# Redesigning a three-helix minibinder against the flagellar protein FliL

The residue that gives this site its character is a tyrosine on one of the target's strands, a flat aromatic ring that also carries a polar hydroxyl, with a positively charged arginine two positions further along. The target is FliL from Celerinatantimonas, a protein associated with the bacterial flagellar motor, and the sequence used here may be one domain of it.

Target sequence: MKWFKWMFLFGVLATTSIPASFAADDQQAQDSYAYYSLEPDIVTNYITAGKSLGYIRASIELRVYHESKLKEVEHNAPLLRDAIIEILGSMDSQQIKSLSGREKLKTQCLNAVNNLLFQETGDKDVVADLIFTKYLYQ

The starting binder was a 68-residue helical minibinder.

Starting design: SIKAIIDAIMEASDDRRERALLRELLRLMMIINGGDYDDDFMEPLAKTVIRMLLRFHRAFRRRRREDQ

Predicted structure:
Amino acid sequence: MKWFKWMFLFGVLATTSIPASFAADDQQAQDSYAYYSLEPDIVTNYITAGKSLGYIRASIELRVYHESKLKEVEHNAPLLRDAIIEILGSMDSQQIKSLSGREKLKTQCLNAVNNLLFQETGDKDVVADLIFTKYLYQ
Amino acid sequence: SIKAIIDAIMEASDDRRERALLRELLRLMMIINGGDYDDDFMEPLAKTVIRMLLRFHRAFRRRRREDQ
Repeated sequence: MKWFKWMFLFGVLATTSIPASFAADDQQAQDSYAYYSLEPDIVTNYITAGKSLGYIRASIELRVYHESKLKEVEHNAPLLRDAIIEILGSMDSQQIKSLSGREKLKTQCLNAVNNLLFQETGDKDVVADLIFTKYLYQ
Repeated sequence: SIKAIIDAIMEASDDRRERALLRELLRLMMIINGGDYDDDFMEPLAKTVIRMLLRFHRAFRRRRREDQ
């Protein structure tokens, strides 16, 4: 009668192994974003209306989801810069100067950066955002 | 010419990241040589070229140490 209850409690207790995945998720949620500056400023030409090339100077920071990924971002920074320069060089003056063009530019560059990091490291979605801290054109 | 030296180093390099640094450096040098720029553009451009040369020098020196 009495120890029959104890057998029931032992059976329930033995099956209540709780995985630590919740604790790991909470610890991961406390990790702060890290920022990587693509130094020096990116300077390149862009396509103006008509016959001449314009120029743009952009300061870019990458918001990286985890600080542990900063070294791979730094290691691959030359490839990331090269891709961003290619995208900037394909823009015309309407795209460079408009708010909607800048938003498309940010999206294209962010996608290119993450695709390159995936190709080089196998890590997906390393960079959360691409931020223009300086964006000057003539 | 400096362009010819950079082209030769880039052709000899098997490191994609080194090649990307050199490609950016060549692009900056072509911008300097190719344009009718005002003074407000030329100073930032010169600073960028110097910083890219320093980045290449650090990367090249690091590679030499690893090869030894």

That tyrosine is Y55 and its neighbor is R57. Around them the site has two parts. Helix 2 of the binder lay mainly along target helices, where H75, N76, P78, L79, R81, D82, I85 and E120 offered a mix of charge and nonpolar surface. Helix 3 faced the target's strands, with V43, Y55 and R57, and the loop residues E39, P40 and D41. Every structure and every outcome below is a prediction model's view of the interface; nothing was measured at the bench. Each design is compared with the best one so far, called the reference.

## Y37I

Upon Y37I, the complex with the target was predicted to form far less readily than with the reference, so the starting design stayed in place. Residue 37 sits in the binder's loop between helices 2 and 3. The original tyrosine made no steady contact with the target, and with isoleucine the model could not settle on a trustworthy arrangement of the two chains. The change swapped a large, partly polar ring for a smaller, purely nonpolar side chain, but the contacts do not explain why the loss was so large.

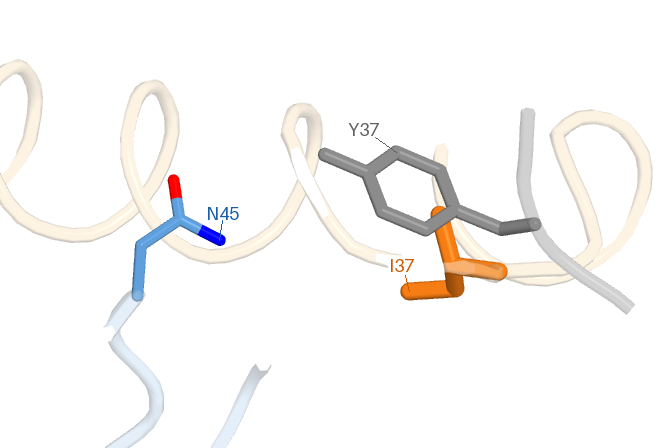
Close-up of Y37I, with the old side chain in gray, the new one in orange and target residue N45 in blue. Dashes in these pictures mark polar contacts in a single prediction; the text follows the consensus of the predictions, so the two can differ.

## R27G

There was reason to expect that R27G would make binding to the target weaker, and the reference was kept. R27 sits on helix 2, where its side chain packed against I85 of the target. Glycine has no side chain to do this, and the contact vanished. Elsewhere, the binder's I31 now packed on V43 and its Y37 formed a hydrogen bond to Y55, yet the overall prediction still fell. The likely reason is the lost bulk beside I85.

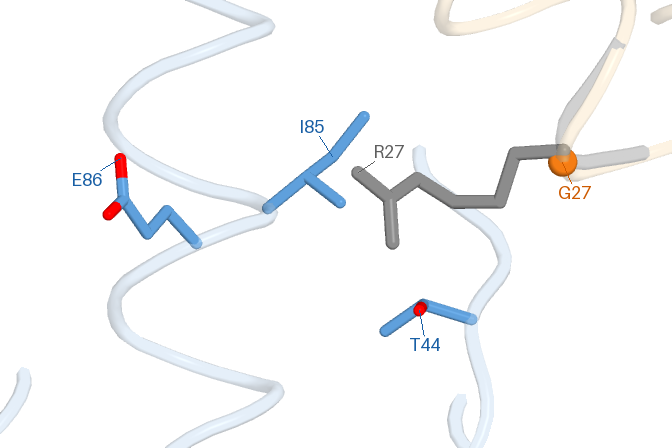
Close-up of R27G, with target residues T44, I85 and E86.

## R16H

Here is what R16H did to this binder, according to the model: it lowered affinity by a wide margin, and the design was set aside in favor of the reference. R16, on helix 2, formed a salt bridge with the target's E120. With histidine there, no reliable pose emerged, so no replacement contact can be described. Histidine is smaller than arginine and mostly uncharged at neutral pH, so a weaker pull toward the acidic E120 is a reasonable inference.

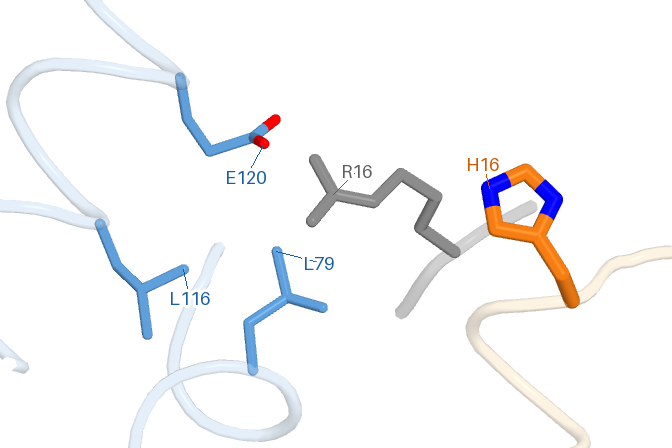
Close-up of R16H, the variant laid onto the earlier design's pose, with target residues L79, L116 and E120.

## Y37I, P44V and T48I

Y37I, P44V and T48I together in the binder: likely a better binder than the reference, by a plain margin, and this design became the new reference. I37, in the loop, came only marginally within reach of Y55. On helix 3, V44 kept the packing against R57 that P44 had made. The clearest local difference was at position 48, also on helix 3: T48 had grazed P40, D41 and V43, while I48 packed firmly on all three. The binder also shifted on the target, and R27 gained a salt bridge with D82.

The larger nonpolar surface of isoleucine probably suits the P40 and V43 patch, but the three changes came together and none can be credited alone. Y37I had fared badly by itself, so its effect seems to depend on its surroundings.

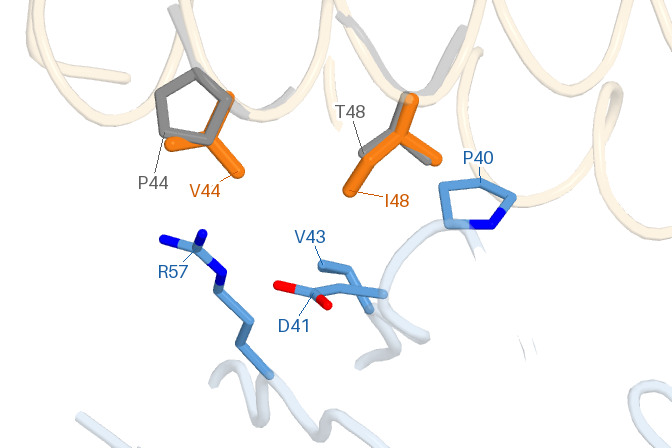
Close-up of T48I and P44V, the old binder laid onto the new pose, with target residues P40, D41, V43 and R57.

## M29A, I32L and L53I

When M29A, I32L and L53I were introduced into the reference, binding to the target was predicted to be greatly weakened, and the reference did not change. M29 and I32 lie on helix 2 and L53 on helix 3. None had made steady contact with the target, and the altered binder gave no dependable pose. The target contacts therefore offer no explanation. All three changes altered the size or shape of nonpolar side chains, which may have disturbed the binder's own packing, though the design cannot show which one mattered.

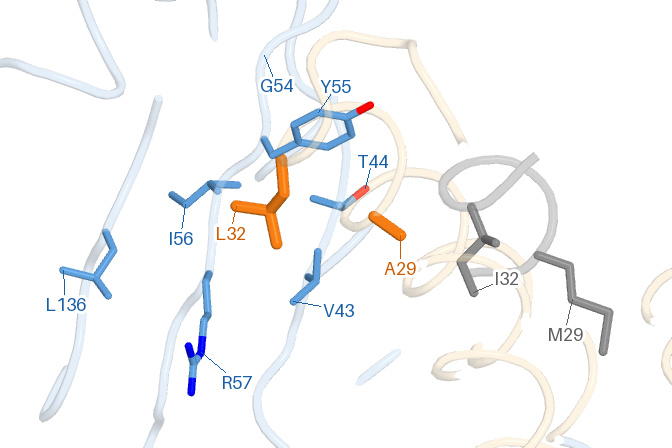
Close-up of I32L and M29A, the variant laid onto the earlier design's pose, with target residues V43, T44, G54, Y55, I56, R57 and L136.

## A46S

Upon A46S, the complex with the target was predicted to form about as readily as before, and the reference was retained. A46, on helix 3, had packed against L9 of the target. Serine is of similar size but polar, and that contact was no longer steady. In exchange, R23 on helix 2 now packed against D82. The small nonpolar contact with L9 appears to have contributed little.

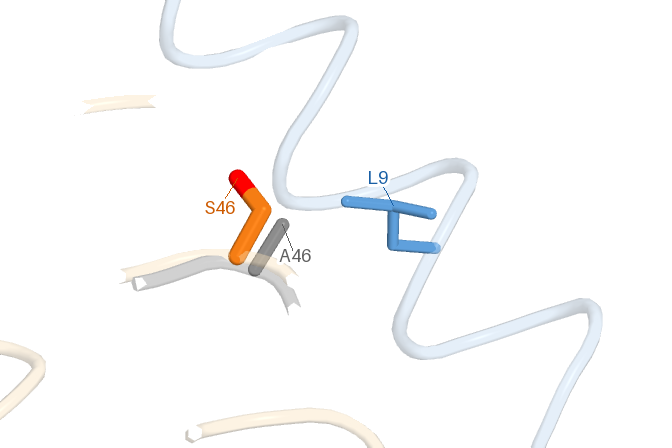
Close-up of A46S, with target residue L9.

## F41E

There was reason to expect that F41E would make binding to the target stronger, by a plain margin, and it was carried forward as the new reference. F41, at the start of helix 3, had packed on V43 and Y55. E41 kept company with Y55, now through a hydrogen bond as well as packing, and added both packing and a salt bridge with R57. Around it, the binder's L28 packed on V43, I37 packed on Y55, and D38 formed a hydrogen bond to Q138, while I48 lost its contact with D41.

The simplest inference is charge: a negative side chain suits the positive R57 better than a phenyl ring does.

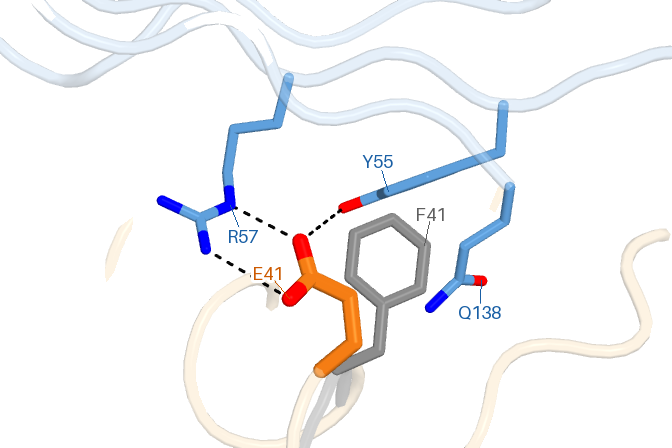
Close-up of F41E, the old binder laid onto the new pose, with target residues Y55, R57 and Q138.

## D36E

Here is what D36E was predicted to do to this binder: it lowered affinity sharply, leaving the reference as it was. D36 sits in the loop before helix 3 and had only brushed Q138. Glutamate keeps the negative charge but is longer, and it made no steady contact. The pose moved, with wider consequences: I31 and I37 both lost their packing on Y55, and D38 lost its hydrogen bond to Q138. R17 gained packing on N76. The extra length may not fit this loop, although D36's own slight contact cannot account for so large a drop.

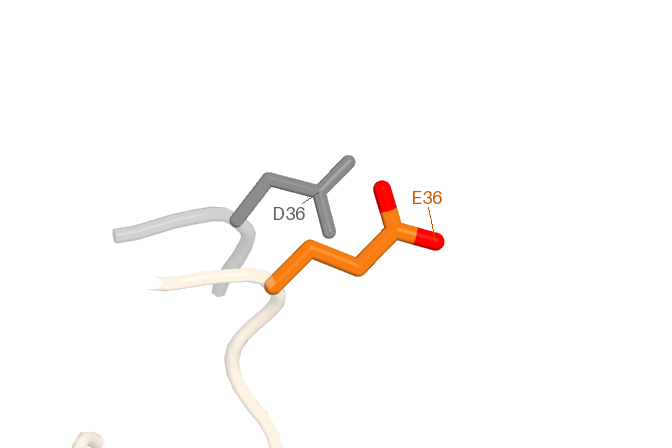
Close-up of D36E, where no target residue is close enough to be drawn.

## R16K, R17Y and D38S

R16K, R17Y and D38S together in the binder: likely a much poorer binder than the reference, which remained the one to beat. In the reference, R16 packed on L79 and formed a salt bridge with E120. Its neighbor R17 did more, with hydrogen bonds to H75 and N76, packing on H75, P78 and L79, and a salt bridge of its own with E120. D38 in the loop bonded to Q138. The altered binder produced no pose worth trusting. Tyrosine cannot supply R17's positive charge, a plausible part of the loss, but the three changes were not separated.

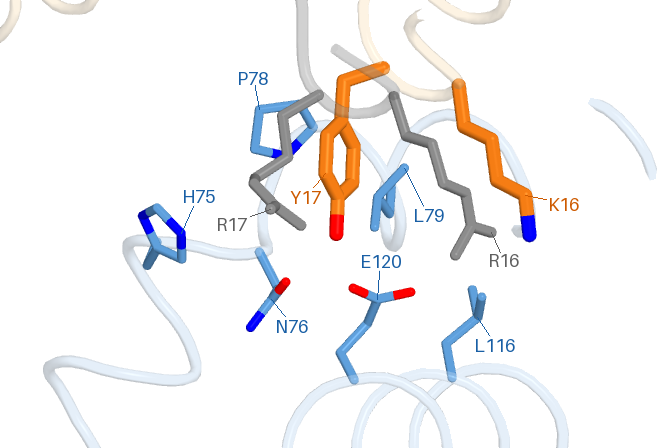
Close-up of R17Y and R16K, the variant laid onto the earlier design's pose, with target residues H75, N76, P78, L79, L116 and E120.

## E41L

When E41L was introduced into the reference, binding to the target was predicted to be weakened, and E41 was kept. The glutamate's hydrogen bond to Y55, its packing on Y55 and R57, and its salt bridge with R57 all disappeared. L41 packed on V43 instead. The pose shifted, D38 lost its hydrogen bond to Q138 and R55 its packing on P40, while R17 gained packing on N76. As with the original phenylalanine, a nonpolar side chain could reach V43 but could not answer the charge on R57.

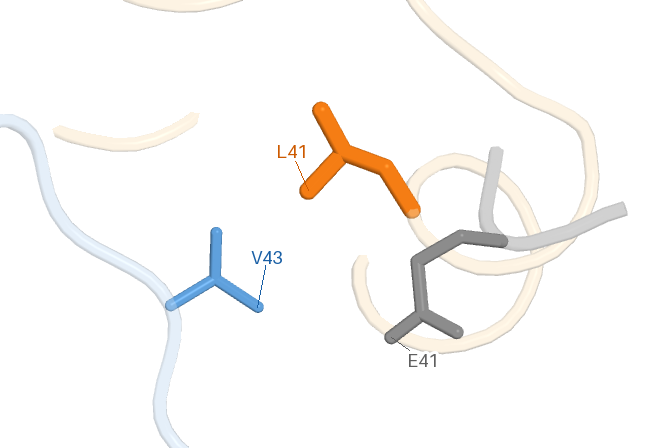
Close-up of E41L, the old binder laid onto the new pose, with target residue V43.

## R16K, D36E and D38S

Upon R16K, D36E and D38S, the complex with the target was predicted to form far less readily, and the reference held. The contacts at stake were R16 with L79 and E120, D36's faint touch on Q138, and D38's hydrogen bond to the same glutamine. No credible pose replaced them. D36E had already been predicted to do comparable harm alone, so it could account for the result, and this design says little about whether lysine can stand in for R16.

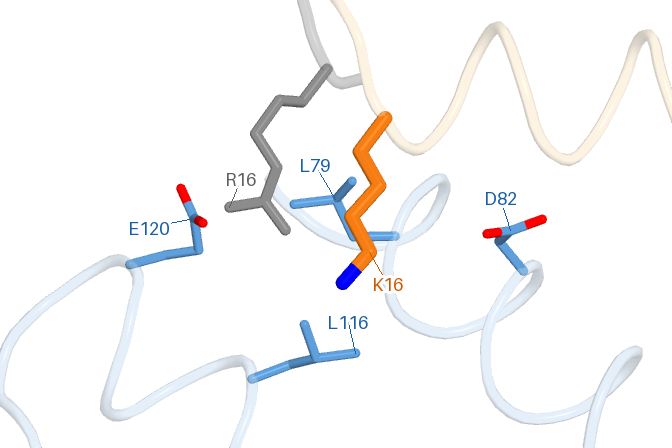
Close-up of R16K, the variant laid onto the earlier design's pose, with target residues L79, D82, L116 and E120.

## I32L, R51A and R61A

There was reason to expect that I32L, R51A and R61A together would make binding to the target neither stronger nor weaker, so the reference stood. I32 on helix 2 and R61 on helix 3 had no steady target contact before or after. R51, on helix 3, had formed a salt bridge with E39 and packed on P40. A51 is too small and uncharged to hold E39, but it still packed on P40. The salt bridge thus seems to have been worth little here, unless another change masked its loss.

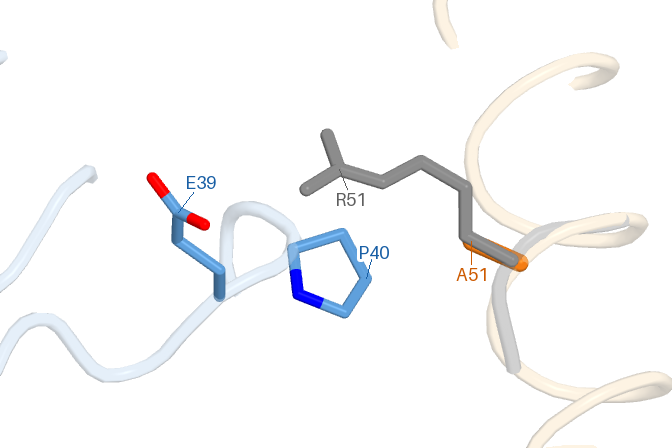
Close-up of R51A, with target residues E39 and P40.

## D38S

Here is what D38S did to this binder in the model: it kept affinity about the same, and the reference carried on. In the loop, D38's hydrogen bond to Q138 gave way to a passing touch from the smaller S38, and E41 no longer packed on R57. Neither loss moved the prediction appreciably, which suggests the bond to Q138 was a minor one. It also makes D38S an unlikely sole cause of the earlier failures that included it.

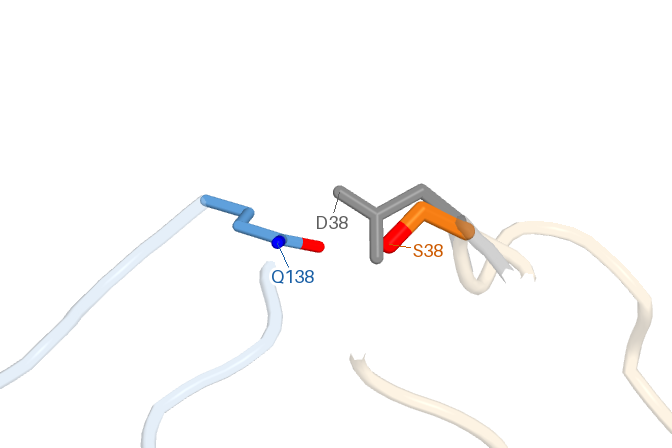
Close-up of D38S, with target residue Q138.

## V49I

V49I in the binder: likely on par with the reference, which was left unchanged. V49, on helix 3, made no steady contact with the target, and neither did I49. The change added a little nonpolar bulk away from the contacts, consistent with the flat prediction.

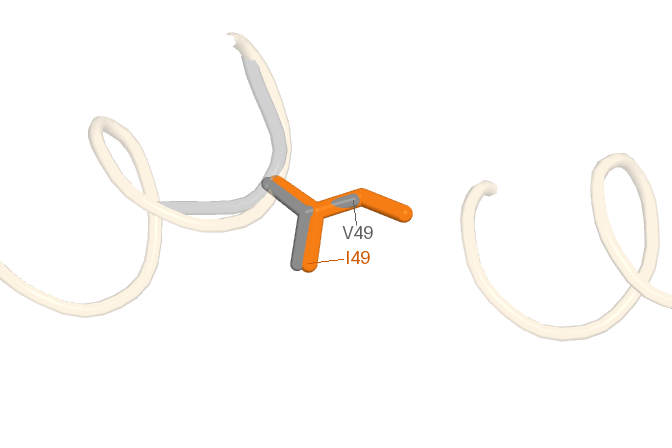
Close-up of V49I, where no target residue is close enough to be drawn.

## L21Y, E24T and R27M

When L21Y, E24T and R27M were introduced into the reference, binding to the target was predicted to be severely weakened, and none was adopted. All three positions lie on helix 2. L21 had packed on P78; E24 had formed a salt bridge with R81 and packed on I85; R27 had formed a salt bridge with D82 and also packed on I85. The model found no convincing pose for the new binder. Threonine and methionine carry no charge, so losing both salt bridges is a likely contributor, but L21Y may have played a part too.

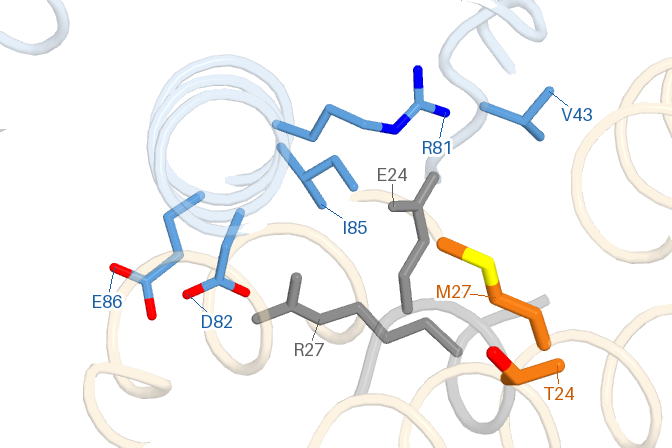
Close-up of R27M and E24T, the variant laid onto the earlier design's pose, with target residues V43, R81, D82, I85 and E86.

## L21Y, E41I and R61Y

Upon L21Y, E41I and R61Y, the complex with the target was predicted to form far less readily, and the reference was not replaced. On helix 2, Y21 still packed on P78, as L21 had. R61 had no steady target contact, nor did Y61. At position 41, isoleucine packed on Y55 but lost the hydrogen bond to it and every contact with R57.

The pose shifted. D40 picked up a salt bridge with R57, and R17 packed on N76 but lost its hydrogen bond to H75, while I31 and I37 came away from Y55. Loss of the negative charge at position 41 fits the pattern seen with leucine, but the bundle leaves the blame shared.

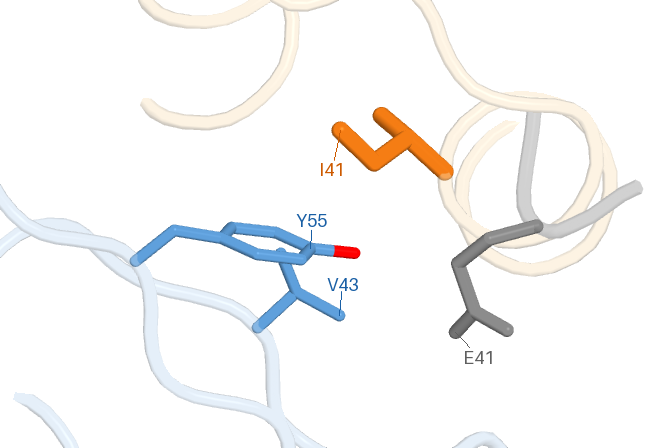
Close-up of E41I, the old binder laid onto the new pose, with target residues V43 and Y55.

## R16N, E24D and I37W

There was reason to expect that R16N, E24D and I37W together would make binding to the target much weaker, and the reference was retained. R16 had bridged to E120 and packed on L79, E24 had bridged to R81 and packed on I85, and I37 had packed on Y55 from the loop. No firm pose came out for the variant. Asparagine is uncharged and cannot form a salt bridge with E120, a likely factor. Aspartate keeps its charge on a shorter side chain, and tryptophan is far bulkier than isoleucine, so either could also have contributed.

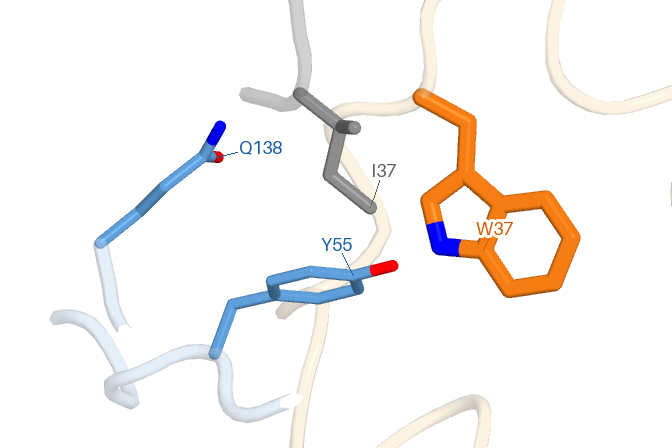
Close-up of I37W, the variant laid onto the earlier design's pose, with target residues Y55 and Q138.

## D38E, R51K and R65M

Here is what D38E, R51K and R65M did to this binder, by prediction: they kept affinity roughly unchanged, and the reference stayed. E38 made no steady contact with Q138. K51 kept its packing on P40 but not the salt bridge with E39, even though lysine is also positively charged. R65, on helix 3, had no steady target contact to lose. E41 stopped packing on R57. As with alanine, the model seemed indifferent to the bridge from position 51.

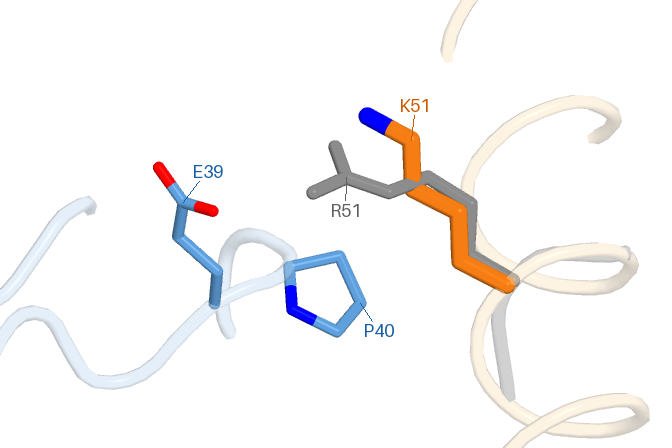
Close-up of R51K, with target residues E39 and P40.

## M52L

M52L in the binder: likely on par with the reference, which was not displaced. M52, on helix 3, packed on P40, and L52 did the same. L45 gained packing on Y55 and I48 on D41, while D38 lost its hydrogen bond to Q138 and R55 its packing on P40. Two nonpolar side chains of comparable size appear interchangeable here.

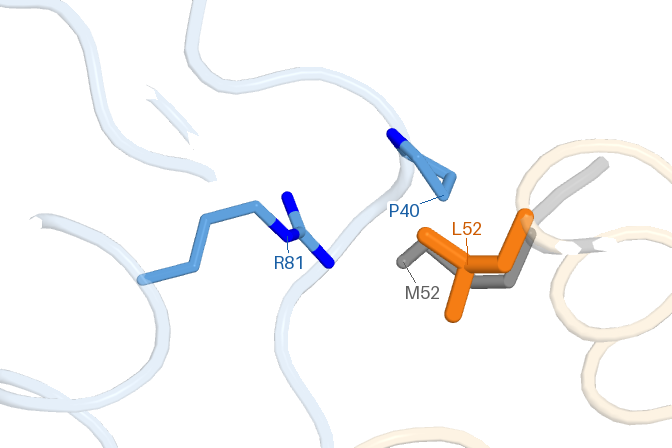
Close-up of M52L, with target residues P40 and R81.

## The final design

The best design overall carried Y37I, P44V, T48I and F41E, and was predicted to bind far better than the start, with a confident modelled interface. Whether it binds in reality is unknown.

Final design: SIKAIIDAIMEASDDRRERALLRELLRLMMIINGGDIDDDEMEVLAKIVIRMLLRFHRAFRRRRREDQ

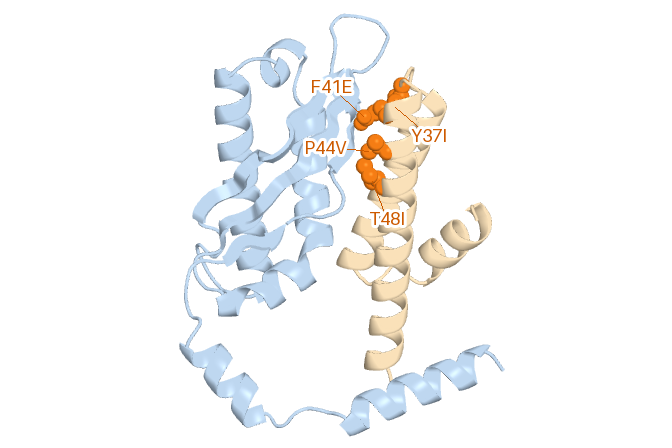
The whole final complex, with the target in pale blue, the binder in pale orange and the side chains that differ from the start as orange spheres.

## What this target wants from a binder

The predictions favor a helix 2 that matches the charges on the target's helices. A positive side chain at 16 faces E120, and arginine is the safest choice: histidine alone was predicted to do great harm, while lysine and asparagine failed only in company. R17, E24 and L21 also looked worth keeping, though each was altered only alongside other changes. Position 27 needs a real side chain beside I85 and D82; glycine was predicted to be worse, and methionine failed in a bundle.

On helix 3, the predictions favor glutamate at 41, opposite Y55 and R57. Phenylalanine and leucine both ranked below it, and isoleucine failed in a bundle. Nonpolar side chains suit the P40 and V43 patch, with isoleucine at 48 and either methionine or leucine at 52. The gain that came with I48 was shared with V44 and I37, however, and I37 did badly alone in the starting design. Position 51 tolerated arginine, alanine or lysine.

In the loop, D36 is best left alone, since even glutamate was predicted to be costly, whereas position 38 accepted serine and, in a bundle, glutamate. The broader lesson is to match charge at E120 and R57, keep nonpolar surface on P40, and be wary of changes that touch nothing on the target: some were harmless, but others coincided with the loss of any credible pose.